Nanobody design against a Shewanella DEAD/DEAH box helicase

The binder covers a mixed surface on this Shewanella DEAD/DEAH box helicase. One part is oily, built from leucine, isoleucine and phenylalanine side chains. Beside it, a helix runs into a loop and presents lysine, arginine and asparagine, along with backbone groups available for hydrogen bonds.

Target sequence: MQLRKWQSECVNRTLKHFNTQHRHFLCLATPGAGKTIMAAEVAAQLLEEGLIDFVLCFSPSINISQGIKSAFSKRLDCRFDGVIGAIGCSYTYQSMLSFNEDFWQLLKRNRVLVVFDEIHHCSGSSLDDANAWGEEILLNIQNQAEYTLALTVIRTANTGHATKQHSLVRSFLD

Starting nanobody (VHH) sequence: QVQLVESGGGLVQVGGSLRLSCVVSGSKYAINNVGWYRQAPGKRREMVADIIKGENIEYAGSVKGRFTISRDNAKKTSYLQMNNVKPEDTGVYYCRLVFGFDYWGQGTQVTVSS

Every structure and binding outcome here is computed, and none has been checked by measurement. Residues are numbered sequentially along each chain, without an antibody numbering scheme.

At the start, the binder's CDR1 loop rests Y29 against a largely nonpolar patch, while its N33 hydrogen-bonds to target D53, R109 and N110. CDR2 meets target R109 through D50, I52 and K53. CDR3 sets F99 against target F54 and Y103 against target I84. Each trial alters the current lead, the best design so far, and is compared with it.

1. Should we expect K53E, G54W and F99E together to leave binding intact, or change it? Change it, much for the worse, by prediction. In the current lead, binder K53 hydrogen-bonds to the backbones of target L107 and Q144, and binder F99 rests on target F54. The variant cannot be placed reliably. Glutamate plausibly suits neither backbone carbonyls nor an aromatic ring, but the three effects cannot be separated.

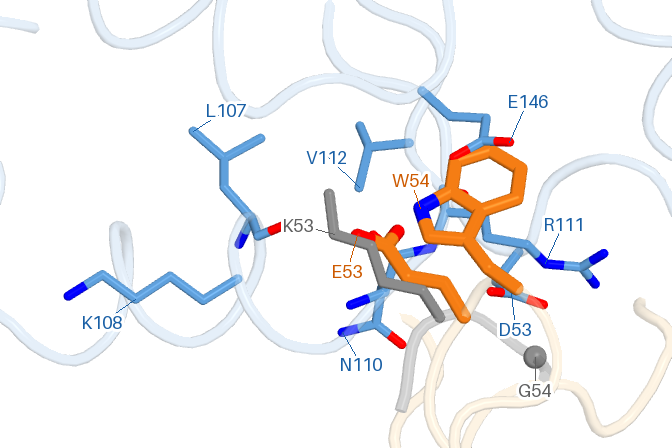
K53E and G54W overlaid on the earlier pose near target D53, L107, N110 and R111, with old side chains gray, new ones orange and target residues blue. Throughout, dashed lines are the polar contacts of just the one model drawn; the description keeps to bonds found in a majority of the models.

2. Up, down or flat: how does Y29L affect predicted binding? Down. The tyrosine lies against target L47, E48, C78 and I87 and hydrogen-bonds to the backbone of L76. The variant's position is uncertain, but leucine lacks both ring and hydroxyl, suggesting that oiliness alone is insufficient here.

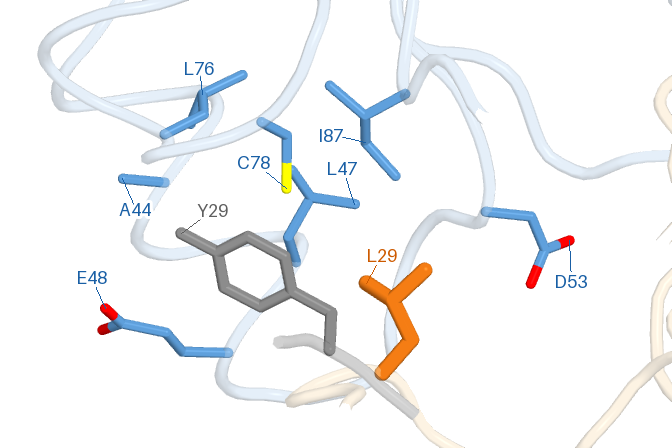
Y29L among target L47, E48, L76, C78 and I87.

3. Might the Y29D and Y103L variant bind more poorly? Yes, much poorer binding is expected. One lost tyrosine covers the patch around target L47 and the other touches target I84, and no dependable binding arrangement emerges without them. A short, charged aspartate probably fits that patch badly, though Y103L may share the blame.

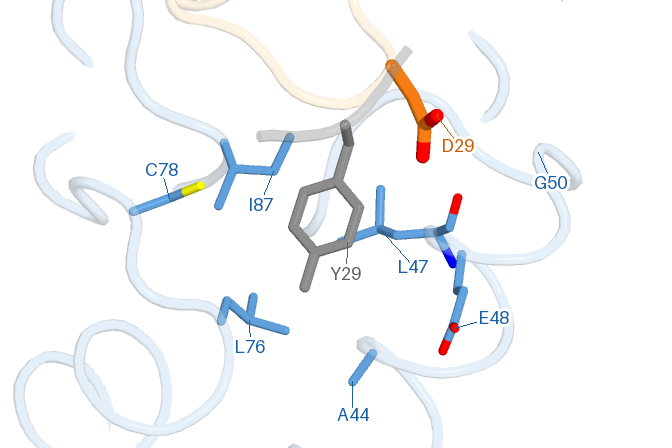
Y29D overlaid on the earlier pose beside target L47, E48, L76 and C78.

4. Better, worse or tie: which describes V98Y with F101S? Worse, as modelled. Binder V98 only grazes target R109 and N110, and binder F101 has no lasting partner. With the variant's placement unresolved, the contacts do not explain the loss.

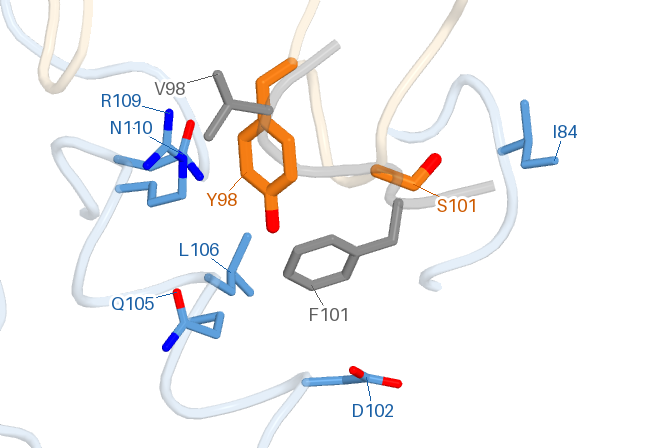
V98Y and F101S with target I84, L106, R109 and N110.

5. Should we expect I51Y to preserve binding, or alter it? Preserve it, at about the same predicted level. Either side chain only brushes target R109. A salt bridge appears between binder E58 and that arginine without evident benefit, and the starting design remains the current lead.

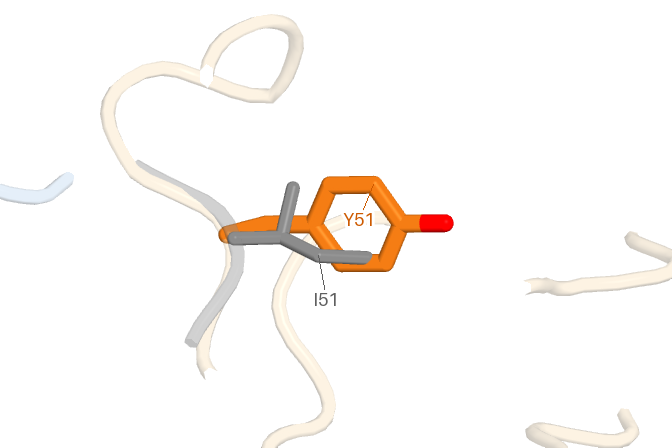
I51Y, with no target residue close enough to draw.

6. Does predicted binding go up, go down or stay flat with I52Y and G54D? Down, sharply. Binder I52 leans on target R109, while binder G54 skims target D53 and R111. No trustworthy model of the new contacts is available. Larger side chains may crowd this part of CDR2, and the aspartate may repel target D53.

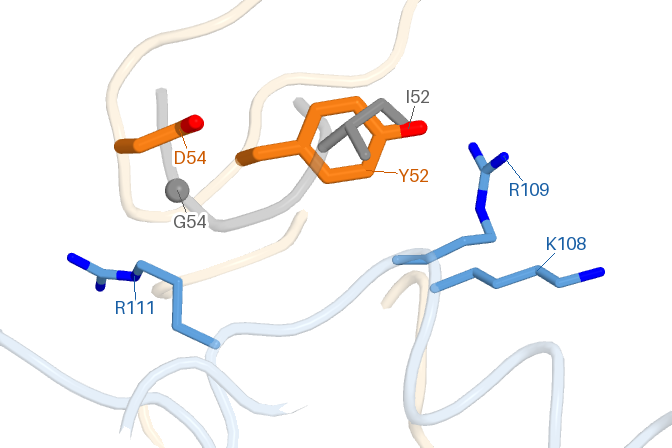
I52Y and G54D overlaid on the earlier pose near target K108, R109 and R111.

7. Might G54Y, V98R and F101R together weaken binding? Yes, a large loss is predicted. The original residues touch the target lightly at most, and the variant finds no clear seat. Added positive charge near target R109 could be responsible, as could bulk at binder position 54.

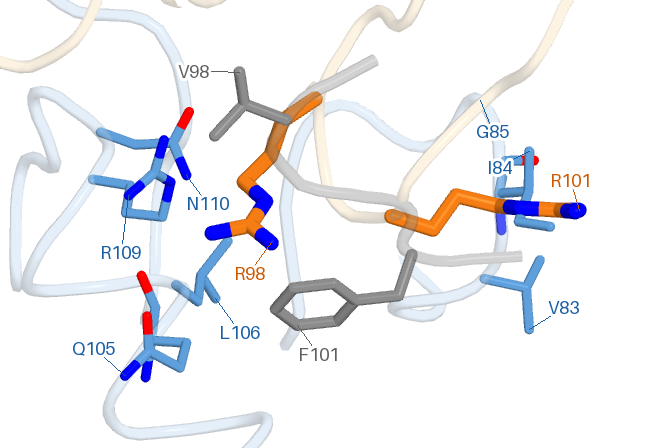
V98R and F101R overlaid on the earlier pose near target I84, L106, R109 and N110.

8. How would you tag G100M, F101Y and Y103M together: better, worse or tie? Better, by prediction. Binder positions 100 and 101, previously without stable contacts, both engage: M100 lies against target F54, G82 and L106, and Y101 against target V83 and I84. Binder M103 keeps the contact with target I84, and the backbone of binder V98 gains a hydrogen bond to target N110. Fuller coverage of the oily surface probably explains the joint gain, and all three changes are carried forward.

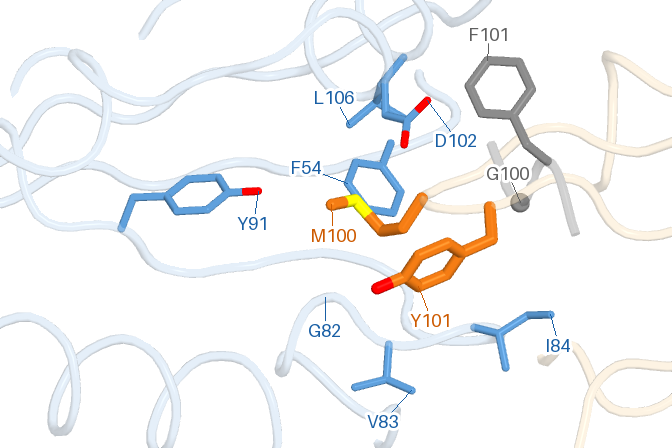
G100M and F101Y with target F54, G82, V83, I84 and L106.

9. Should we expect G54S with F99W to leave binding intact, or change it? Change it, for the better, in the prediction. Serine rests on target R111, which glycine hardly reaches. Tryptophan keeps the contact with target F54 and spreads its larger ring system onto target A86, I87 and L106, plausibly burying more nonpolar surface. Either change may contribute, and both enter the current lead.

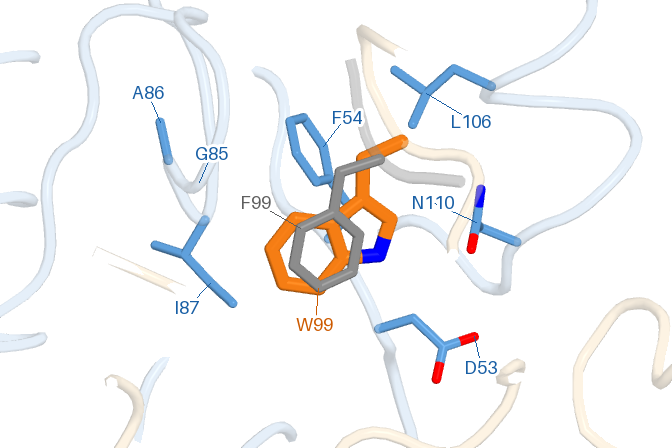
F99W with target F54, A86, I87, L106 and N110.

10. Up, down or flat: what do K53W and Y101T do to predicted binding? Down, by a wide margin. Binder K53 runs along target K108 to R111 and makes hydrogen bonds to the target backbone, while binder Y101 covers target V83 and I84. The new arrangement is uncertain. A rigid indole probably cannot replace lysine's flexible chain and charged tip, and threonine may be too short to replace the ring.

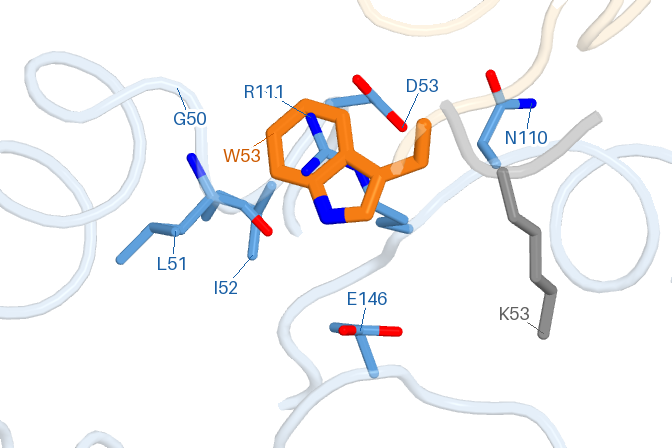
K53W overlaid on the earlier pose near target D53, N110, R111 and E146.

11. Might the A30N variant bind more poorly? Yes, poorer binding is expected. Neither residue holds a contact with the target. Elsewhere, binder K28 leaves target R75 for L76 and C78, and binder W99 loses target I87. The cost may therefore come indirectly, from a shift in how the loops sit.

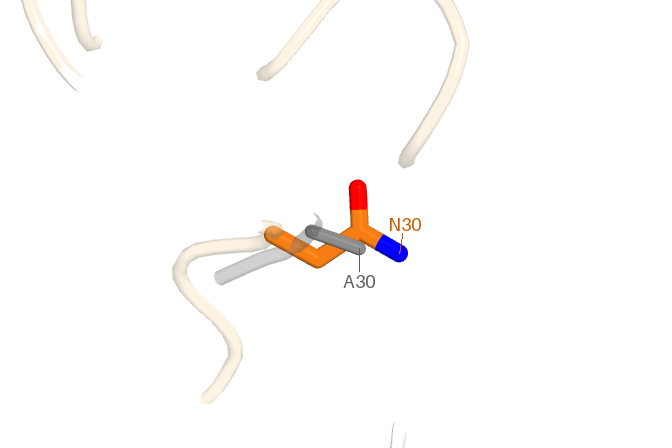
A30N, with no target residue within drawing range.

12. Is the I52Y, S54F and Y101F variant better, worse or a tie? Far worse, as computed. The replaced residues touch target R109, R111, and V83 with I84, respectively, and the variant cannot be positioned with confidence. Two new rings may overcrowd CDR2, although the lost hydroxyl at binder position 101 could also matter.

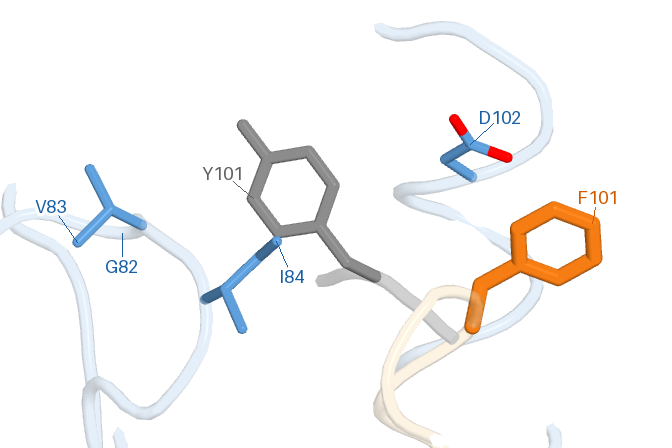
Y101F overlaid on the earlier pose near target G82, V83, I84 and D102.

13. Should we expect Y101L to leave binding as it is, or change it? Change it, for the worse, by prediction. Leucine keeps target I84 but loses V83, and binder K53 slips off target R111. The broader tyrosine seems better able to span this nonpolar loop.

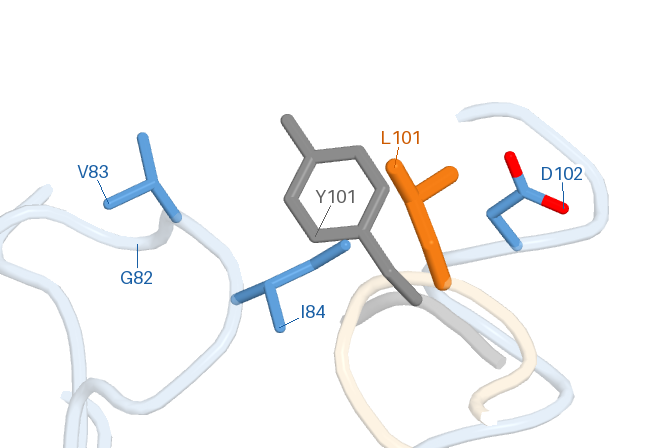
Y101L beside target G82, V83, I84 and D102.

14. Up, down or flat: where does K28L take predicted binding? Far down. Lysine sits near the like-charged target R75, whereas leucine has no regular partner. Binder V2 gains contact with target I84, and binder W99 gains a hydrogen bond to the backbone of target A86. However, binder K53 no longer packs against target R109, nor binder M100 against target F54. The lysine may help set the overall fit, though its own contacts do not explain so large a loss.

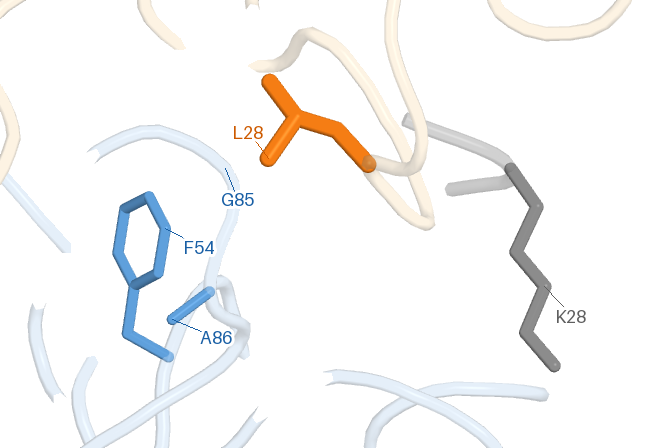
K28L, with the old binder overlaid on the new pose and target F54, G85 and A86 drawn.

15. Might the S54A variant bind more poorly? No, it is predicted to bind better, and the change is kept. Both side chains rest on target R111, so the contacts alone do not explain the gain. A methyl group may suit the arginine's hydrocarbon stem without the cost of shielding a hydroxyl from water.

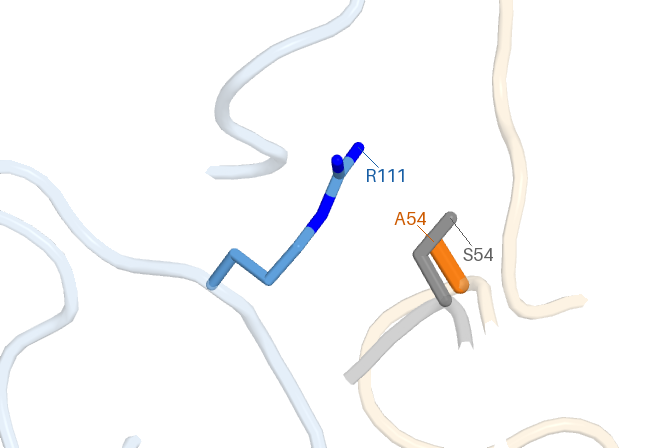
S54A beside target R111.

The best design overall carries G54A, F99W, G100M, F101Y and Y103M. It is predicted to bind far better than the starting nanobody, and its interface is modelled with confidence.

Final sequence: QVQLVESGGGLVQVGGSLRLSCVVSGSKYAINNVGWYRQAPGKRREMVADIIKAENIEYAGSVKGRFTISRDNAKKTSYLQMNNVKPEDTGVYYCRLVWMYDMWGQGTQVTVSS

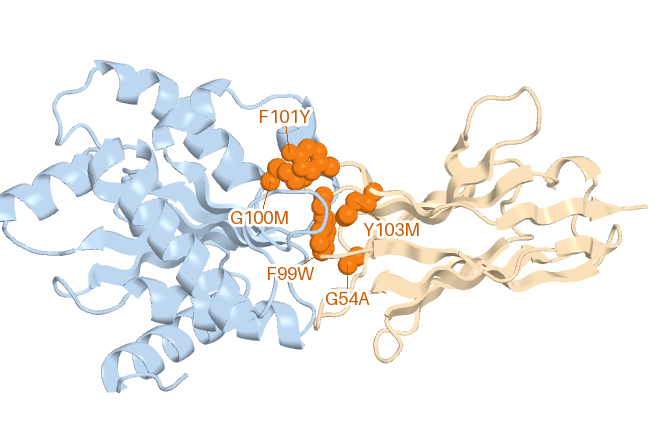
The whole final complex, with the target pale blue, the binder pale orange and the side chains that differ from the start as orange spheres.

Against this target, the predictions favor large, mostly nonpolar CDR3 side chains. Binder W99 covers target F54, A86 and I87, binder M100 covers target F54, Y91 and L106, and binder Y101 and M103 meet the loop around target I84. These arrive in groups, so their individual shares are uncertain, but tyrosine is predicted to outperform leucine at 101.

Along the target's basic stretch, the favored design keeps binder D50 for its salt bridge to target R109, I52 for packing, and N33 and K53 for hydrogen bonds. Of the residues tried at binder position 54, a small alanine is predicted to do best. In CDR1, the predictions favor retaining the aromatic Y29, the small A30 and the charged K28, despite that lysine's positive neighbor.

The changes to avoid on their own evidence are leucine at binder positions 28, 29 or 101 and asparagine at 30. Aromatic or acidic replacements within binder positions 52 to 54, and new charges in CDR3, also accompany large predicted losses, though only in combination with other changes.